The binder covers a patch of the Actinomycetota ribonuclease VapC where helices, strands and loops meet. The surface mixes hydrophobic side chains with charged and polar groups, and its loops offer exposed backbone for hydrogen bonding.

Target sequence: MNDYVIDASALVLALAGKTKAADRLRARLPGMRRHAPHLIDAEVGNVLRRHELAGLISTREAETAVRVASLLIDDRYPHVGILARRAWTLRHAMTFYDALYVALASNLDIPLLTGDARLSRAPGLICQAELV

Starting binder, a 125-residue nanobody: QVQLVETGGGLVQPGGSLRLSCTASGFTFSQRGMNWVRQAPGKGLEWLSGINGNGSTTYYADSVKGRFTISRDNAKNTLYLQMNSLQPDDTAVYFCAKKARPTLAPELTRENYIWGQGTQVTVSS

Predicted complex (target, then binder):
């Protein structure tokens, strides 16, 4: 069983992506335990909304993905307290939103799974990141 | 099954150096942070140093900062602790340790970590 922090970009890739990368990611899901801050639910909903409005997914695909998304996160973490304090220390290097995922991965001592190449290569990253 | 095996302890004179090794198996070593912990005679556990999965971030307790260096070789599934300028107060059993499960506030407790058997380091004249 492999533990990962997963961000919205990677989760949406798994839910709605149509590339070979998305297929490889979906094949890994059964062996994976996925962790995220509670923010993940709002971010995924917003990304799926934008994909539907852009015509990249159908209304039915978007509605299904919203329902399934919550089931793919095994552990959720409140982003007050220790996580917020750690994320705040990163505010000069990245957005606070990204900092929450990075701080979670660092504090859990597990890698961050992301579809965002800029985040995966960010200078001063305090966690291990894997680009999908 | 997770196994951690420490080696490299021994008797050394004050001011000397030792390099500890920890060989790991039963998990994906390169994806997990690792730690060194010691227990002096009659004392509690003291966290010394940590390193993230790919080795890019290291952490040190104030008591060993500047004297000890943590590193890892992920190709060999091995964690290291280079200890320089050893003093009698460094006499202890040294353990490598892995978080048993991901946790946000990982207090140093026997419940939260998996330990090796330990290796004895003795610093005396």

Every structure and binding outcome here is predicted, not measured. Numbering runs sequentially along each chain and follows no antibody scheme. Each step tries swaps in the working design, the best binder predicted so far.

At the start, the binder's CDR1 loop hydrogen-bonds to target Q128 through the S30 backbone and to target Y4 through Q31, while R32 forms a salt bridge with target D3. In CDR2, N54 rests against target Q128. In CDR3, K99 pairs with target D109, and P102 and L104 supply nonpolar contact.

Step 1 is T57→S, in CDR2. What it produces is unaltered predicted binding. The threonine only grazes target I126, and the serine just reaches target L125 and I126. The swap keeps the hydroxyl and removes a methyl group, which seems to contribute little at this distance. The working design keeps T57.

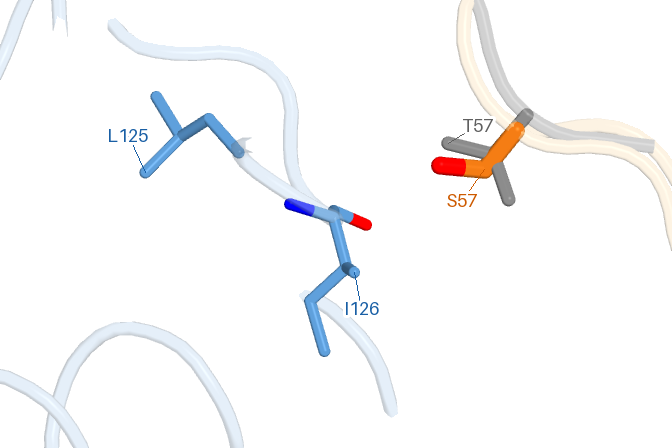
T57→S, with the old side chain in gray, the new one in orange, and target L125 and I126 in blue. These views use one predicted model apiece and draw its polar contacts as dashes; the text counts only contacts that most of the models share.

Step 2 is G33→D/T103→S, which in this model appears to leave the binder worse at binding the target. Beforehand, G33 in CDR1 lies at the edge of target D109, and T103 in CDR3 brushes target N107 and L108. The variant cannot be placed reliably, so its contacts are unknown. An aspartate could crowd the space that glycine leaves open and repel target D109, but its effect cannot be separated from that of the serine. Neither swap is kept.

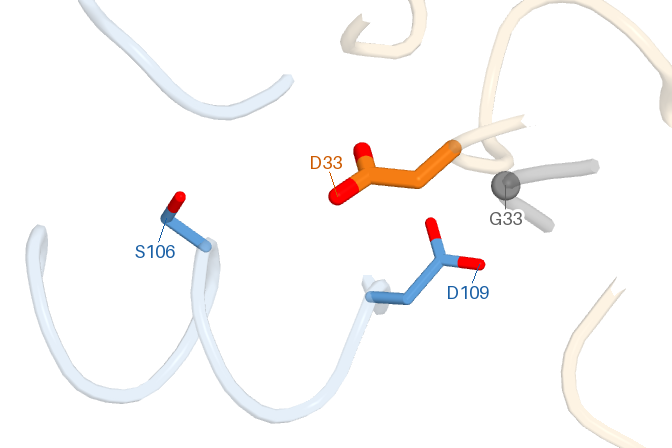
G33→D, shown with target S106 and D109.

In step 3, T57→S/L104→S is predicted to weaken binding. Binder L104 normally sits against target Y77 and I82, whereas T57 has only its faint contact with target I126. No dependable pose emerges for the variant. Since T57→S alone is neutral, the loss points to L104→S: a small polar serine is probably a poor substitute for leucine against an aromatic ring and an aliphatic side chain. The working design is unchanged.

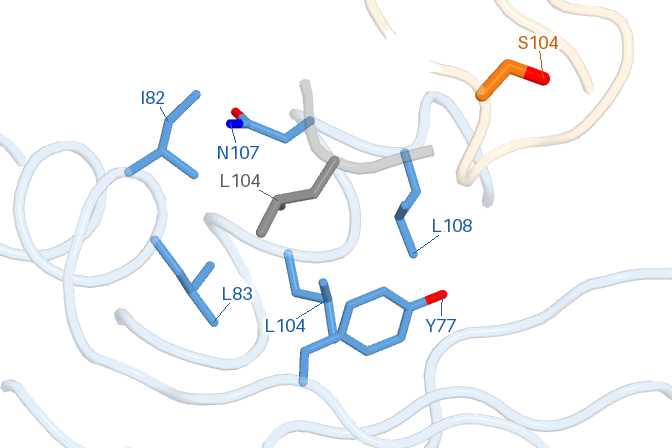
L104→S laid onto the earlier design's pose, among target Y77, I82, L83 and L108.

Step 4 is Q31→W, in CDR1. With this swap in place, the binder is expected to hold the target more loosely. Glutamine hydrogen-bonds to target Y4 and leans on target P111, while the tryptophan variant has no well-defined position on the target. The rigid indole may be unable to reproduce the amide's hydrogen bond in the room available. Q31 stays.

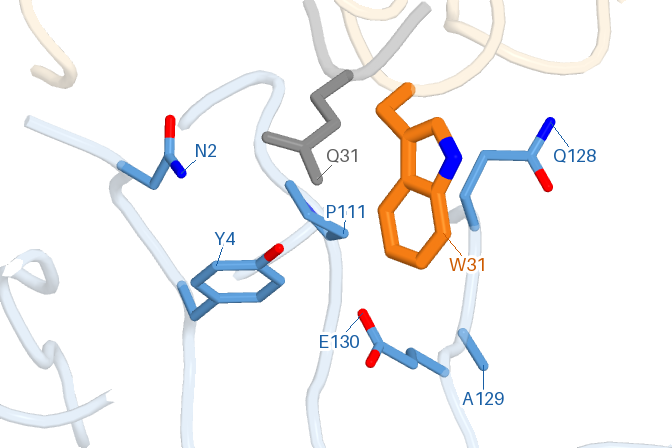
Q31→W, shown with target N2, Y4, P111 and Q128.

Step 5 is Y59→D/T103→M. If it goes ahead, the prediction is that the working design will be matched as a binder. Y59 in CDR2 skims target R86, S106 and I126, and the shorter aspartate makes no consistent contact. Methionine at 103 touches target N107 and L108 as lightly as threonine does. Both positions look peripheral in this pose, which may be why such different chemistry is tolerated. The pair is not carried forward.

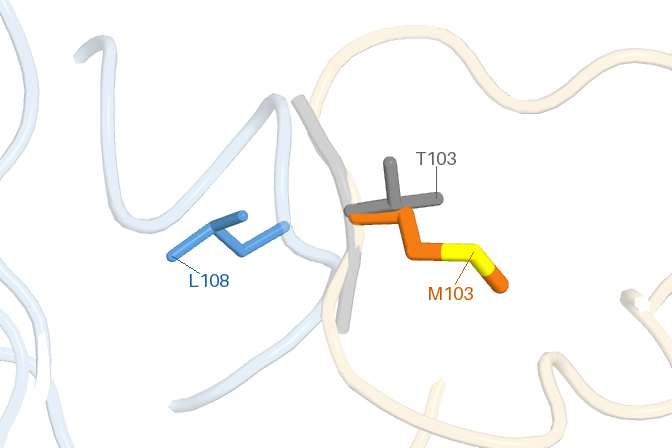
T103→M, shown with target L108.

Step 6 is L104→W/A105→Y, and what it produces in the model is weaker binding. Both CDR3 residues face target I82, with L104 lying firmly against it and target Y77, and A105 only just in reach. The variant's placement is uncertain. Adjacent large aromatics may overfill a patch that accommodates leucine and alanine, although either swap could be responsible. Both are dropped.

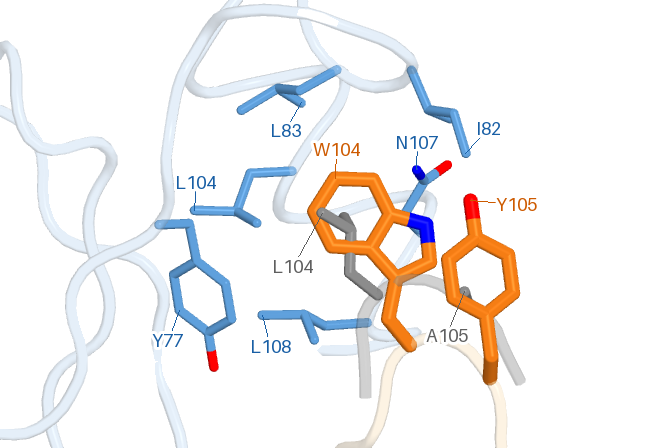
L104→W/A105→Y, shown with target Y77, I82, L83 and N107.

Step 7, G53→L/L104→S, appears in this model to make a poorer binder. G53 in CDR2 sits just within reach of target Q128, and serine again replaces the leucine that covers target Y77 and I82. There is no trustworthy pose from which to read new contacts. The result agrees with step 3, and since the serine could account for it alone, it says little about leucine at 53. The working design stands.

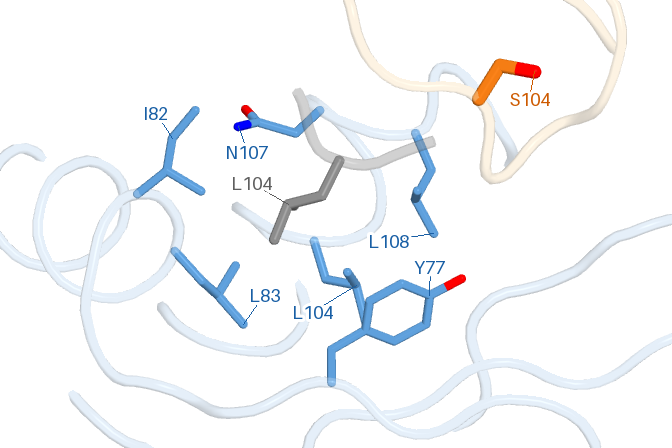
L104→S superimposed on the earlier design's pose, with target Y77, I82, N107 and L108.

In step 8, Y59→M weakens computed binding. The tyrosine has only glancing contact with target R86, S106 and I126, yet with methionine the binder no longer settles into a reliable pose. The contacts do not explain this, particularly as aspartate is tolerated here alongside T103→M in step 5. Y59 is retained.

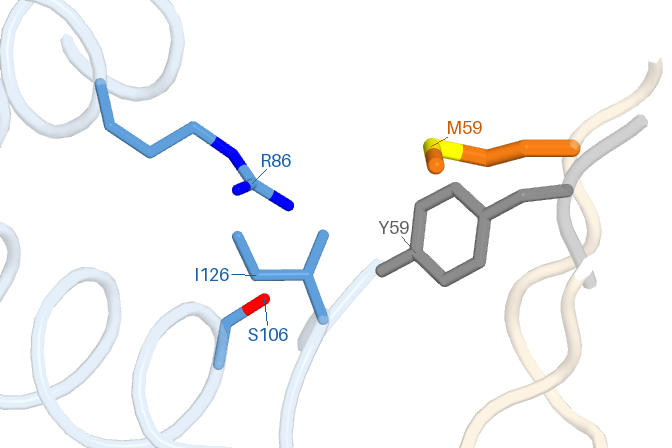
Y59→M, shown with target R86, S106 and I126.

Step 9 is S30→V/P102→T. Once these swaps are made, the binder is predicted to bind more loosely. The S30 backbone hydrogen-bonds to target Q128, and P102 nestles among target D3, H35, L108 and I110. The variant's contacts cannot be read with confidence. Threonine may give up both the packing of the proline ring and its restraint on CDR3, while a branched valine could disturb the CDR1 backbone. The step does not distinguish these possibilities, and neither swap is kept.

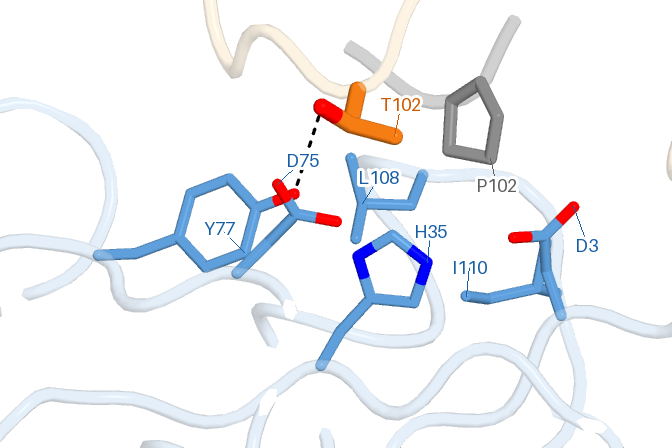
P102→T, shown with target D3, H35, L108 and I110.

Step 10 is P106→R, in CDR3. If it goes ahead, the working design is expected to be outperformed. Proline makes no lasting contact with the target, and arginine comes close to target R86, a like charge that would ordinarily repel it. Elsewhere, binder Y59 gains a hydrogen bond to the backbone of target I126. The binder also loses the S30 bond to target Q128, the Q31 contact with target P111, and the K99 salt bridge to target D109.

These changes do not readily explain the gain. One possibility is that replacing proline lets CDR3 adopt a more suitable shape. P106→R enters the working design.

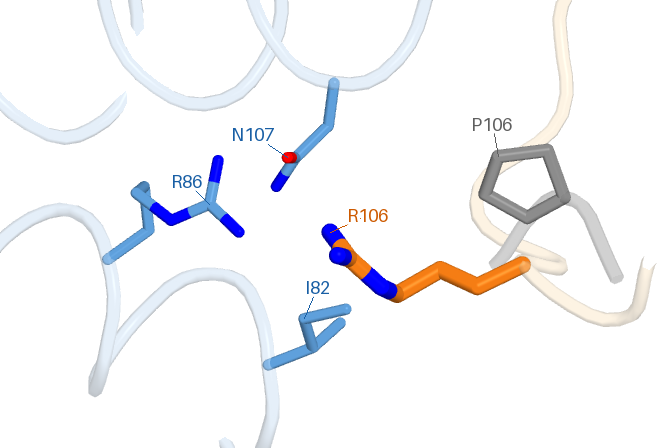
P106→R, shown with target I82, R86 and N107.

Step 11 is R106→W. What it produces is much weaker predicted binding. The swap removes the positive charge near target R86, which might seem helpful, but leaves the binder without a credible pose. Evidently it is not enough for this position simply to lack proline. Arginine's flexible chain and polar tip may fit where a broad, rigid ring does not. R106 stays.

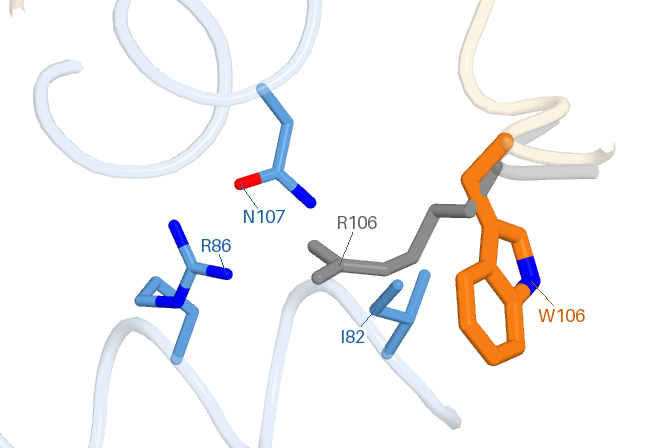
R106→W, shown with target I82, R86 and N107.

Step 12 is Q31→N/N52→I, which in this model appears to leave the binder better at binding the target. The shorter amide at 31 keeps the hydrogen bond to target Y4 and restores contact with target P111. At 52 in CDR2, an asparagine that only skirts target I126, C127 and Q128 becomes an isoleucine seated against C127.

CDR1 also gains hydrogen bonds from T28 to target N2, from the S30 backbone to target Q128, and from R32 to the backbone of target D109, while binder Y59 loses one to target S106. A closer CDR1 fit and new nonpolar contact in CDR2 could both contribute, so neither swap takes the credit alone. Both are carried forward.

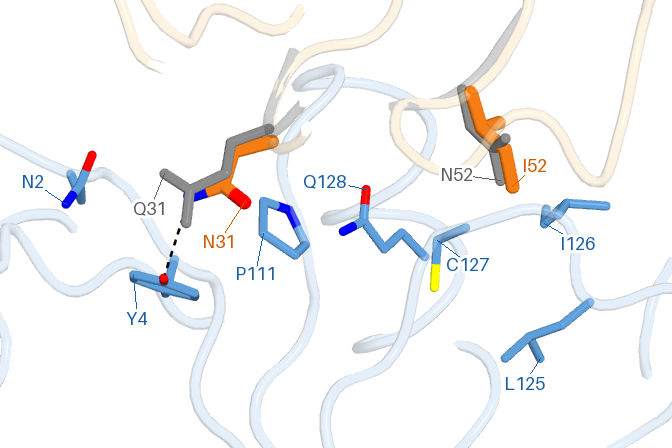
Q31→N/N52→I, shown with target Y4, P111, I126, C127 and Q128.

In step 13, G33→A/R106→Y is predicted to weaken binding sharply. G33 now shares a backbone-to-backbone hydrogen bond with target D109, and alanine still bonds to that residue through its own backbone. Tyrosine at 106 lies against target I82, as arginine does in the working design. Larger changes appear along CDR1: R32 gains a salt bridge to target D109, but T28 loses target N2, and N31 loses both target Y4 and P111.

The added methyl may displace CDR1, or the aromatic at 106 may be unsuitable, as step 11 suggests. The pair is discarded.

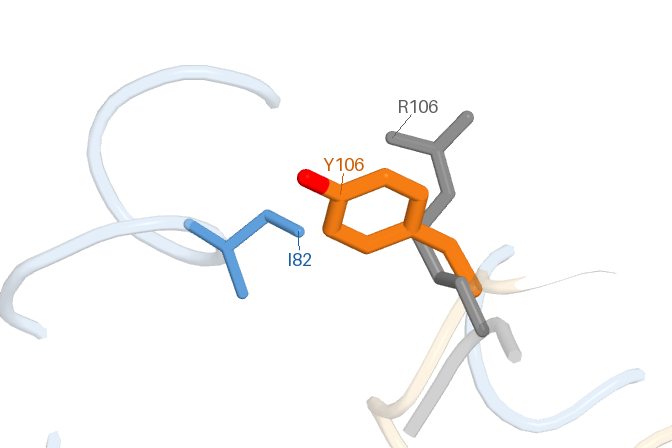
R106→Y, shown with target I82.

Step 14 is G53→V/Y59→V. With both in place, the modelled binder holds the target about as before. Valine at 53 turns a faint contact with target Q128 into packing against target P111 and Q128. Valine at 59 gives up tyrosine's hydrogen bond to the backbone of target I126 and finds no steady partner.

Binder N31 trades target Y4 and P111 for target N2 and the D3 backbone, binder R32 gains a salt bridge to target D3, and binder S30 loses its bond to target Q128. Gains and losses seem to cancel, and the working design remains as it is.

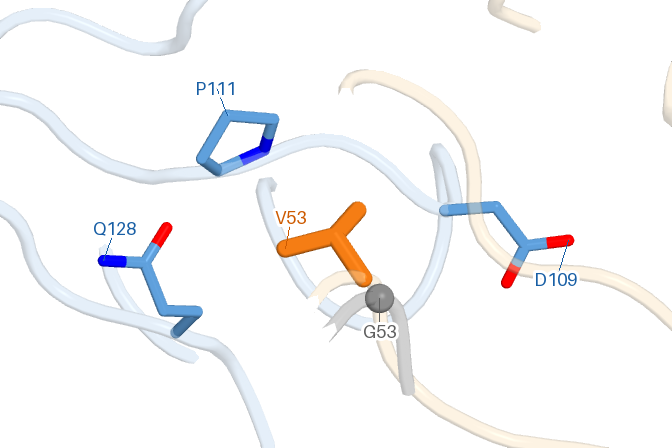
G53→V, shown with target D109, P111 and Q128.

Step 15 is I52→L/A105→D. If it goes ahead, the prediction is that the working design will be surpassed. Leucine reaches both target I126 and C127, whereas isoleucine rests on C127. Neither alanine nor aspartate at 105 has a persistent target contact. The binder backbone gains hydrogen bonds from G33 to target D109, G53 to target Q128, and L104 to target N107. In exchange, binder R32 leaves target I110, Y59 loses its bond to target I126, and P102 leaves target D3.

Leucine branches farther from the backbone, which may suit this target loop, but an indirect effect of aspartate on CDR3 is also possible. Both swaps join the working design.

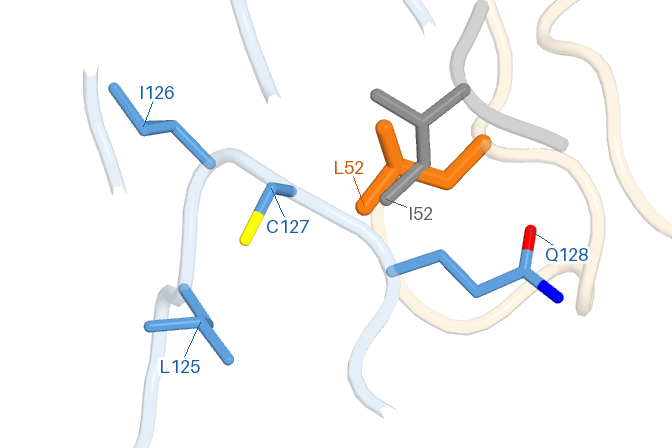
I52→L, shown with target L125, I126, C127 and Q128.

Step 16 is N31→F/K99→F, and what it produces is far weaker computed binding. F31 lies against target N2, Y4 and P111 but cannot make asparagine's hydrogen bond to Y4. F99 contacts target L108 and D109 but lacks lysine's bond to the backbone of target N107, as well as its positive charge beside the acidic D109.

Binder R106 gains bonds to the backbone of target S106 and N107, and binder P102 trades target H35 for D3. The bonds from binder T28 to target N2 and binder L104 to target N107 disappear. Nonpolar bulk seems a poor replacement for specific polar contacts, though the cost cannot be divided between the swaps. Neither is kept.

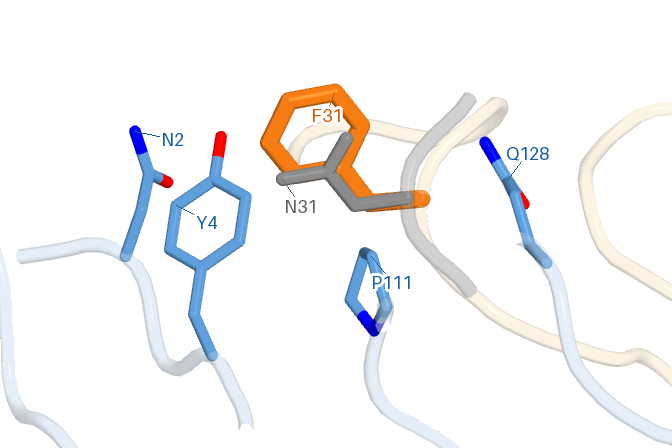
N31→F, shown with target N2, Y4, P111 and Q128.

In step 17, R106→F greatly weakens predicted binding. In the working design, arginine lies against target R86 and N107 despite the like charge, while phenylalanine only brushes target I82 and N107. Binder P102 regains target D3, but the binder's L104 backbone loses its bond to target N107. Together with the tryptophan and tyrosine variants, this suggests that arginine's reach and flexibility outweigh any repulsion. R106 is retained.

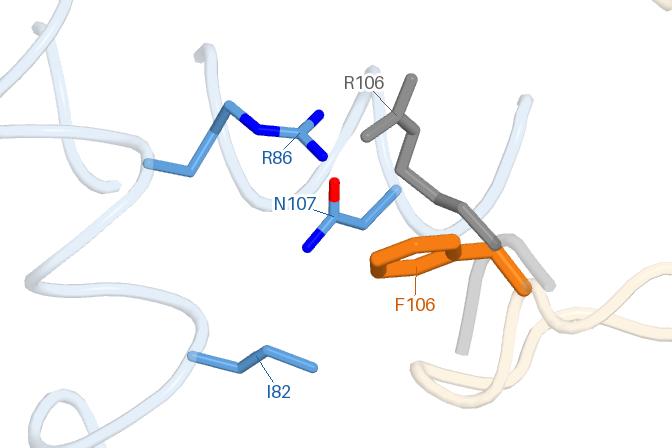
R106→F, shown with target I82, R86 and N107.

The best design overall is the one from step 15, which differs from the start by Q31→N/N52→L/A105→D/P106→R. It is predicted to bind far better than the starting design, and its interface is modelled with confidence.

Final sequence: QVQLVETGGGLVQPGGSLRLSCTASGFTFSNRGMNWVRQAPGKGLEWLSGILGNGSTTYYADSVKGRFTISRDNAKNTLYLQMNSLQPDDTAVYFCAKKARPTLDRELTRENYIWGQGTQVTVSS

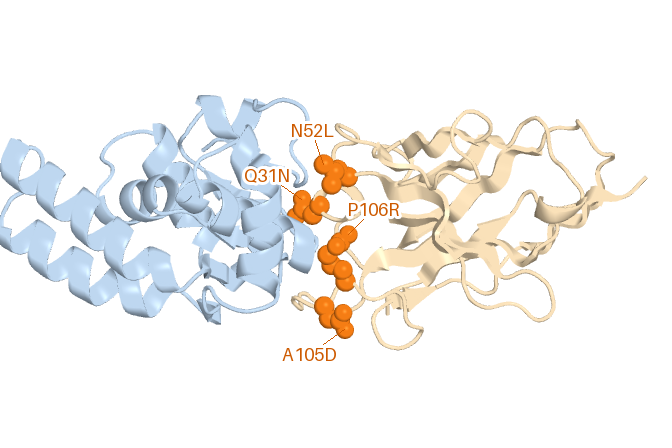
The whole final complex, with the target in pale blue, the binder in pale orange, and side chains that differ from the start as orange spheres.

Against this target, the predictions favor moderately sized nonpolar side chains surrounded by hydrogen bonds. In CDR3, that means leucine at 104 on target Y77 and I82, proline at 102 on target H35 and L108, and lysine at 99 beside target N107 and D109. Arginine is the best of the residues tried at 106, even next to target R86.

In CDR1, the favored binder has a short amide at 31 for target Y4 and P111, and keeps glycine at 33 beside target D109. In CDR2 it has an aliphatic residue at 52, with leucine covering target I126 and C127. Hydrogen bonds from binder T28 to target N2, from binder T57 to the backbone of target L125, and from the binder backbone at 30, 53 and 54 to target Q128 complete the interface. The choices of N31, G33, L52, K99, P102 and D105 in the binder rest on paired swaps and are less certain.

The predictions argue against aromatics at binder positions 31 and 106, serine at 104 and methionine at 59. More tentatively, they also disfavor aromatic bulk at 99, 104 and 105, and adding a side chain at 33.